The starting design is a 63-residue minibinder with two helices, and it has no reliably predicted position on its target, the nucleotide-binding protein Mmc1_1670 from Magnetococcus marinus.

Target sequence: MPSFDIVSEVDLQEVDNAVNQTVKEITTRYDFKGSKSTLTREDAVITILADDAYKLEQVTEVLKGKMVRRSVDPHFLDFGTVEPASGAMVRQNVTVKQGIESEFAKKIVKTIKNAKLKVQAAIQGDQVRVTGKKRDDLQEAIALLKSQSFEQPLQFNNFRD

Starting design: SEQDARDLRELRFLEQQREQHVEKKRAEGASEEEVEEGRARIERKIAKVRARMERRRERRRQQ

Modelled complex:
Amino acid sequence: MPSFDIVSEVDLQEVDNAVNQTVKEITTRYDFKGSKSTLTREDAVITILADDAYKLEQVTEVLKGKMVRRSVDPHFLDFGTVEPASGAMVRQNVTVKQGIESEFAKKIVKTIKNAKLKVQAAIQGDQVRVTGKKRDDLQEAIALLKSQSFEQPLQFNNFRD
Amino acid sequence: SEQDARDLRELRFLEQQREQHVEKKRAEGASEEEVEEGRARIERKIAKVRARMERRRERRRQQ
């Protein structure tokens, strides 16, 4: 039967590259002279340390710009709370959302089911498989999902007949 | 809820950061244009927190 997979995959190497480019820019930029602001990444978590909330927003804008230049959708970023840090600084943890977690997968399946499309959707680990009798039915499901405003990007791959 | 309490604390902290930034810029003799630019950047972070709270409130009304 025709099928495809719904995935939410991000290239963490390109995210790391964007983080490194952001650090390089803020260390050379004149309006960051004297700033102790920096970014580090460990696994899927980016930690932003900034002199204040103003600098934090500037760093965030640079990071998103570098991601866009590298064709990485900034919607993969989940921004945590802005917290006080030592030395009167501020900190924000930013998680890179890789894959489709259980609650998001349930939302996708429900969206497909509520639209009464001629397809079956099944959660498979960090992705969702869509199966149907006709390719046109699969394309209708893709069009529906592209029309939604989900909290992270989706890709469609592994098409089978 | 605990999520609401956390968001409110973050809002208070960001509002404090906004006021401190405005005071600092005015004390440095910055133009009103410079002061407003800095204020607006922090307001964008505040707006994101408020939007998150509004989305959570909407989900409760649909239950």

All structures and binding effects here are computed, not measured. Each variant is ranked against the working design, the best up to that point. Residues belong to the binder unless marked as the target's.

With K48R, predicted binding is essentially unchanged. The replacement keeps a positive charge on helix 2, and neither version settles on the target, so K48 stays.

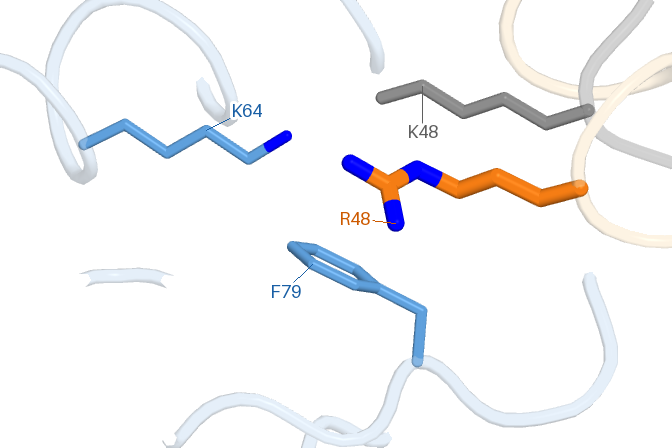
K48R with target K64 and F79; close-ups show the old side chain in gray, the new in orange and target residues in blue. Each close-up shows one of several predicted models, with close polar atoms joined by dashes; only those that persist from model to model count as bonds in the text.

E10M+G38Q+K45Q+K48T reduces predicted binding. It removes an acid from helix 1, and a glycine and two lysines from helix 2. With both placements uncertain, no contacts explain the drop.

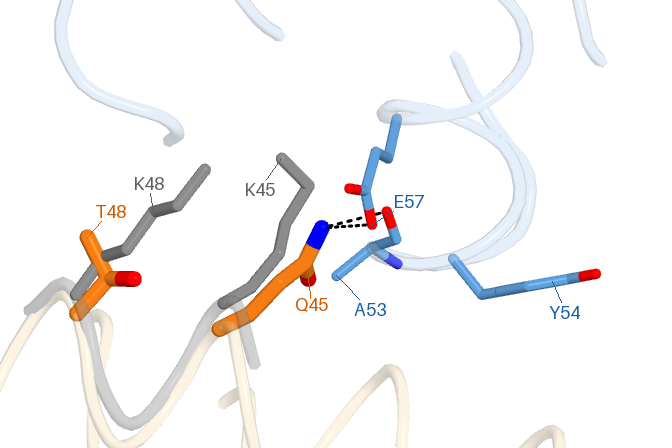
K45Q and K48T with target A53, Y54 and E57, the old binder overlaid on the new pose.

H21Y+E23A is predicted to stabilize the complex and becomes the working design. The binder now takes a definite position, with Y21 on helix 1 resting against target Y54, while A23 makes no lasting contact. Packing between the two aromatic rings is a plausible cause, though the replacements arrive together.

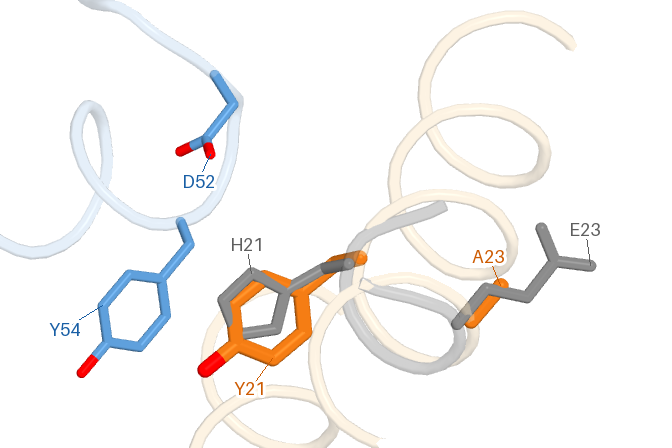
H21Y and E23A with target D52 and Y54.

For Q3E+D4E+E10A+Y21H, predicted binding is far weaker, and the placement becomes uncertain again. Q3 and D4 lie outside the interface, but E10 lies against target T81 and V82 and hydrogen-bonds to the V82 backbone, which an alanine side chain cannot do. Losing that bond, the tyrosine at 21, or both may be responsible.

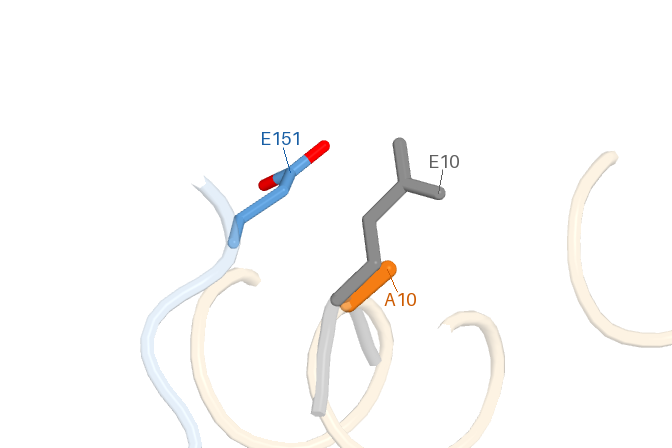
E10A with target E151, the old binder overlaid on the new pose.

R18K+R41M+K45L+A51E is inferior by the score and has no dependable pose. In the working design, R41 lies along target Y54, E57 and Q58 and forms a salt bridge with target E61. K45 touches target L56, pairs with target E57 and hydrogen-bonds to target Q92. R18 and A51 make no steady contact. Removing two positive charges at once beside this acidic helix may be too costly.

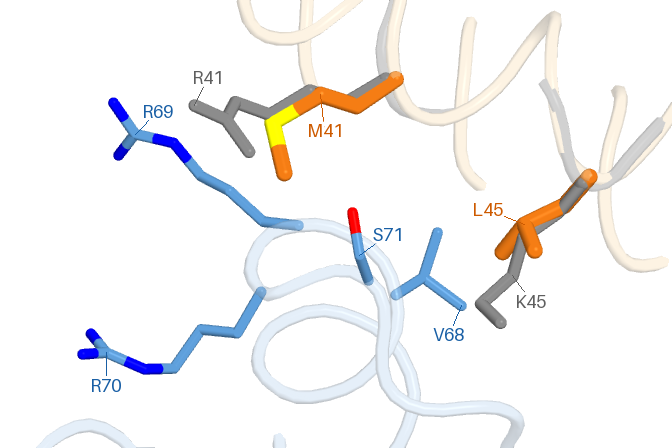
R41M and K45L with target V68, R69, R70 and S71, the old binder overlaid on the new pose.

The predicted effect of E10L+F13V+L14W+R55N is strongly negative, leaving no clear placement. F13 normally nestles among target V82, E83, P84 and V90, L14 also meets target V82, and R55 only grazes target E151. Valine covers less surface than phenylalanine, tryptophan may crowd the site, and leucine cannot make the E10 hydrogen bond.

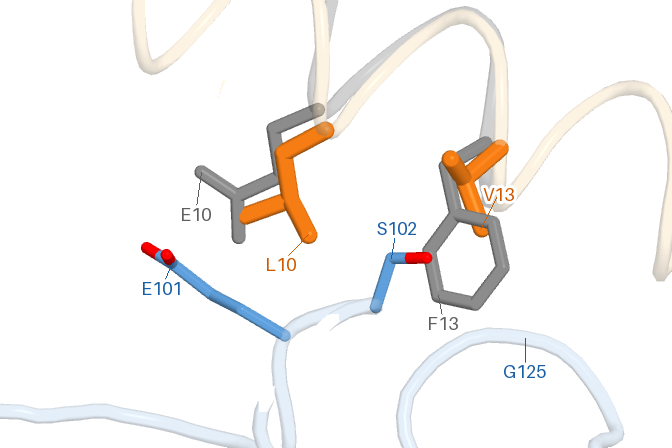
F13V and E10L with target E101, S102 and G125, the old binder overlaid on the new pose.

E10Q+F13V+L14I+R44H greatly reduces predicted binding, and the pose is again unresolved. The changes at 10 and 14 are milder, but the F13 ring is still missing. Histidine, short and mostly neutral, is also unlikely to sustain the salt bridges from R44 to target E57 and E61.

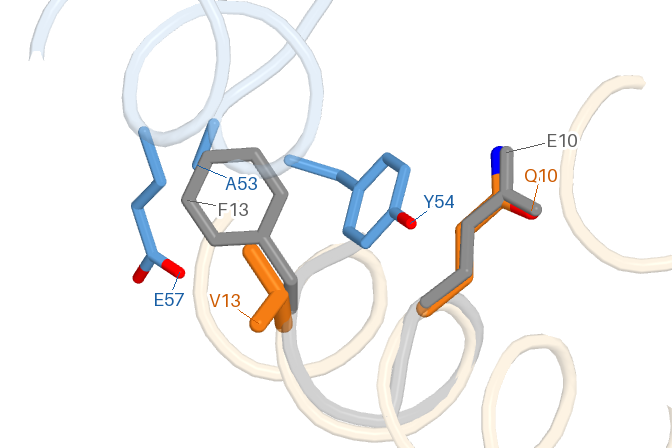
F13V and E10Q with target A53, Y54 and E57, the old binder overlaid on the new pose.

Y21V is predicted to destabilize the complex severely. This one replacement costs the binder its defined position, so residue 21 matters in this working design. A short, branched valine probably cannot reach target Y54 as the ring does, and it is less suited to a helix.

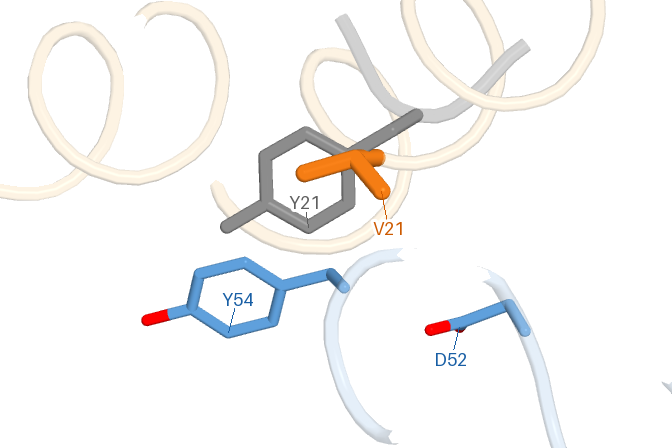
Y21V with target D52 and Y54.

With K45L alone, predicted binding is far stronger, and the replacement is carried forward. The lysine's contacts with target L56 and Q92 and its salt bridge to target E57 give way to leucine packing against target A53 and E57. R41 gains a bridge to target E57, while R41 and R44 both lose theirs to target E61. The spot seems to prefer a compact nonpolar side chain, perhaps because burying a charge is costly. The earlier loss with K45L therefore probably arose from the accompanying replacements.

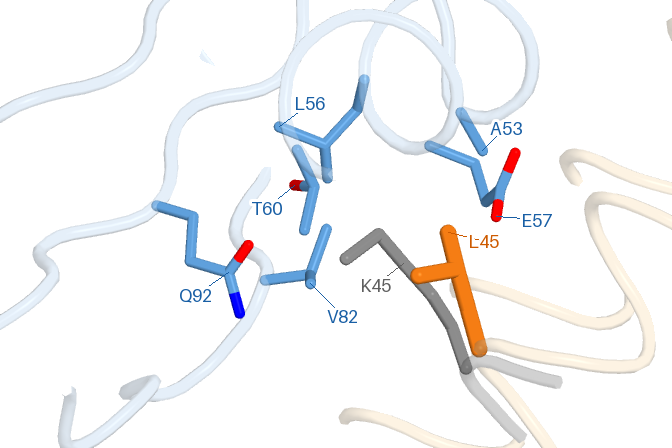
K45L with target A53, L56, E57, T60, V82 and Q92.

Y21H+K24R+K48R+R59E slightly improves predicted binding, and all four enter the working design. H21 still rests on target Y54, so the smaller ring can serve in this setting. R24 forms a salt bridge with target D52, where lysine had no steady partner. R48 adds packing against target F79 but remains near the like charge of target K64, and residue 59 stays uninvolved. Elsewhere, E37 now leans on target Y54 and R41 regains its bridge to target E61. The small gain cannot be assigned to one replacement.

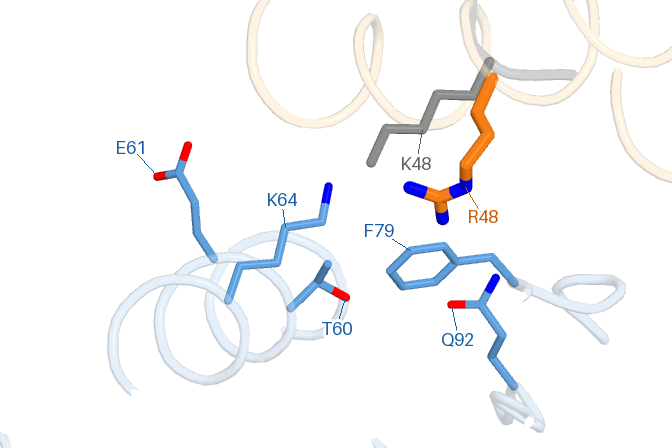
K48R with target T60, E61, K64, F79 and Q92.

E10S+F13I+L45A+R55V is far inferior by the score and cannot be placed reliably. Four contacting side chains shrink: E10 and F13 around target V82, L45 against target A53 and E57, and R55, which by now forms a salt bridge with target E151. Lost packing and lost polar contacts may both contribute.

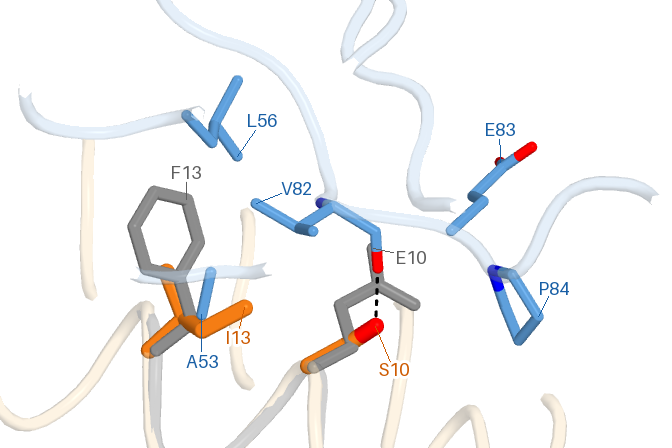
F13I and E10S with target A53, L56, V82, E83 and P84, the old binder overlaid on the new pose.

L45F makes predicted binding much weaker. The binder adopts a different pose, with F45 against target V68, S71, V72 and D73. The space that leucine fills beside target A53 and E57 probably cannot take a large, rigid ring.

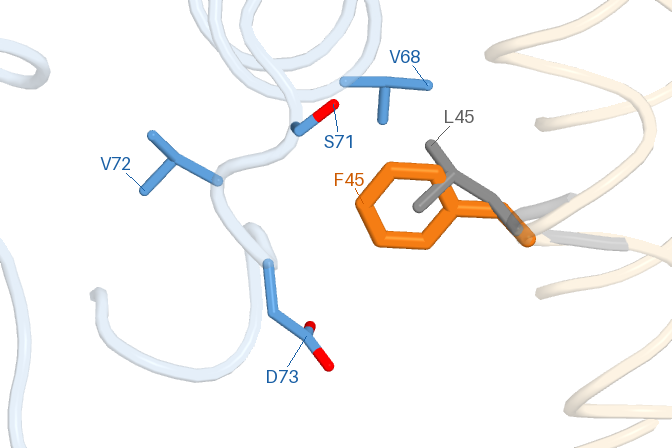
L45F with target V68, S71, V72 and D73, the old binder overlaid on the new pose.

H21Y+R41G+I42F+E59R has a strongly negative predicted effect, with no settled pose. Glycine removes the packing and both salt bridges of R41 and may loosen helix 2, while phenylalanine may overfill the place of I42 against target A53 and Y54. Y21 and R59 both appear in earlier docked designs, making them less likely causes.

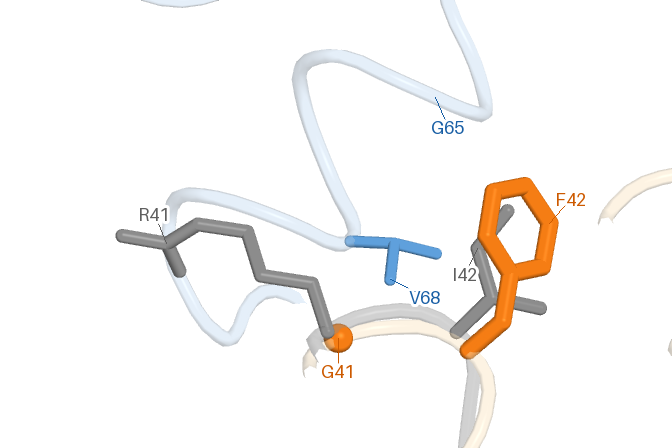
R41G and I42F with target G65 and V68, the old binder overlaid on the new pose.

R44N leaves predicted binding about unchanged and is not kept. Salt bridges to target E57 and E61 are traded for a hydrogen bond and packing with target E57. R41 also loses its bridge to target E61, and E59 comes near the like charge of target E151. A positive charge at 44 thus appears dispensable when a polar contact remains.

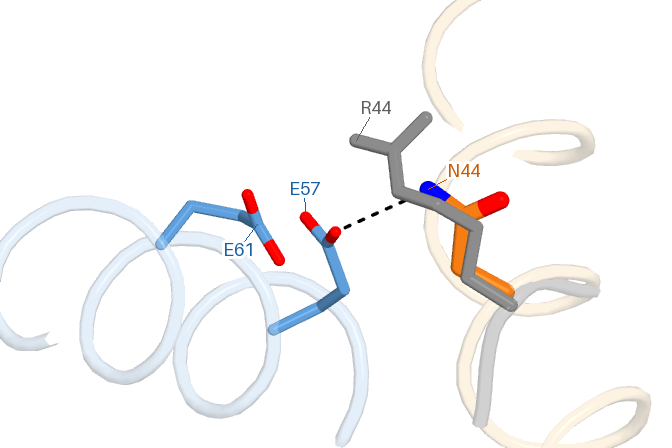
R44N with target E57 and E61.

E10Q+F13R is predicted to destabilize the complex greatly, and the binder loses its defined position. Glutamine could in principle keep the hydrogen bond to target V82, whereas arginine brings a charge to the largely nonpolar patch of target V82, P84 and V90. F13R is the likelier cause, though it is not tested alone.

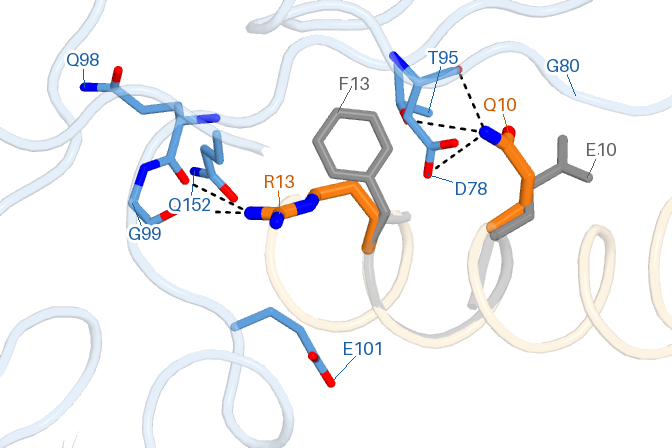
F13R and E10Q with target D78, G80, T95 and Q98, the old binder overlaid on the new pose.

With F13R+H21M, predicted binding is sharply reduced and the placement is uncertain. E10 is intact here, but helix 1 loses both contacting rings, one at target V82 and P84 and the other at target Y54. This fits a need for F13, although methionine at 21 may share the blame.

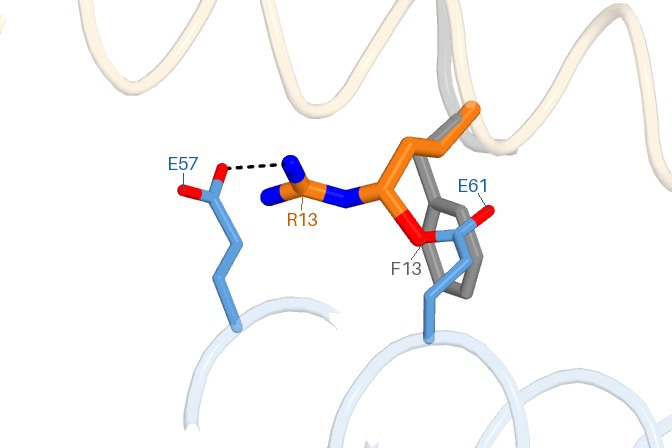
F13R with target E57 and E61, the old binder overlaid on the new pose.

E19D+H21Y+R41F+R57A is far inferior by the score. The binder shifts, putting F41 against target V68, S71, V72 and D73 and Y21 against target R69. Positions 19 and 57 have no steady contact before or after. Losing the R41 bridges to target E57 and E61 is the most plausible explanation.

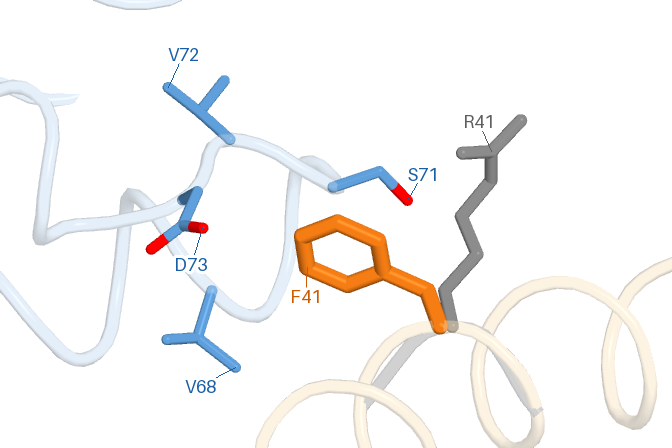
R41F with target V68, S71, V72 and D73, the old binder overlaid on the new pose.

The best design of the series carries E23A+K24R+K45L+K48R+R59E, with position 21 back at its starting histidine. Its predicted binding is far stronger than that of the start, and its interface is modelled with confidence.

Final design: SEQDARDLRELRFLEQQREQHVARKRAEGASEEEVEEGRARIERLIARVRARMERRREERRQQ

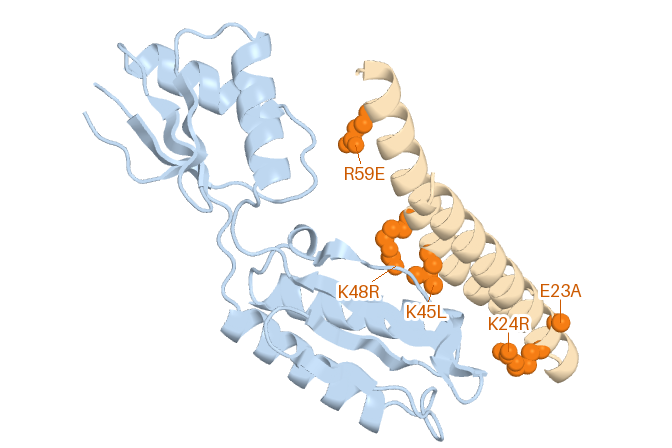
The whole final complex, with the target in pale blue, the binder in pale orange and side chains that differ from the start as orange spheres.

The predictions favor a binder that covers two neighboring target surfaces. On the loop and strands around target V82, they favor phenylalanine at 13, flanked by a nonpolar L14 and by E10 accepting a backbone hydrogen bond, although these positions are only ever varied in groups. On the helix bearing target A53, Y54 and E57, the clearest preference is a medium-sized aliphatic side chain at 45, where leucine far outranks both lysine and phenylalanine. I42 packs alongside it, and Q17 hydrogen-bonds to the backbone of target A53. Target Y54 is best met by a ring at 21, tyrosine or histidine depending on the background, with E37 adding a hydrogen bond.

Around this packing, the favored design sets arginines against acids: R41 with target E57 and E61, R24 with target D52, and R55 with target E151. R48 rests on target F79, and position 44 accepts arginine or asparagine. The predictions disfavor valine at 21 and combinations that shrink or charge residue 13 or remove R41. They also argue against phenylalanine at 41 or 45, which in both cases accompanies a move toward target V68 and much weaker predicted binding.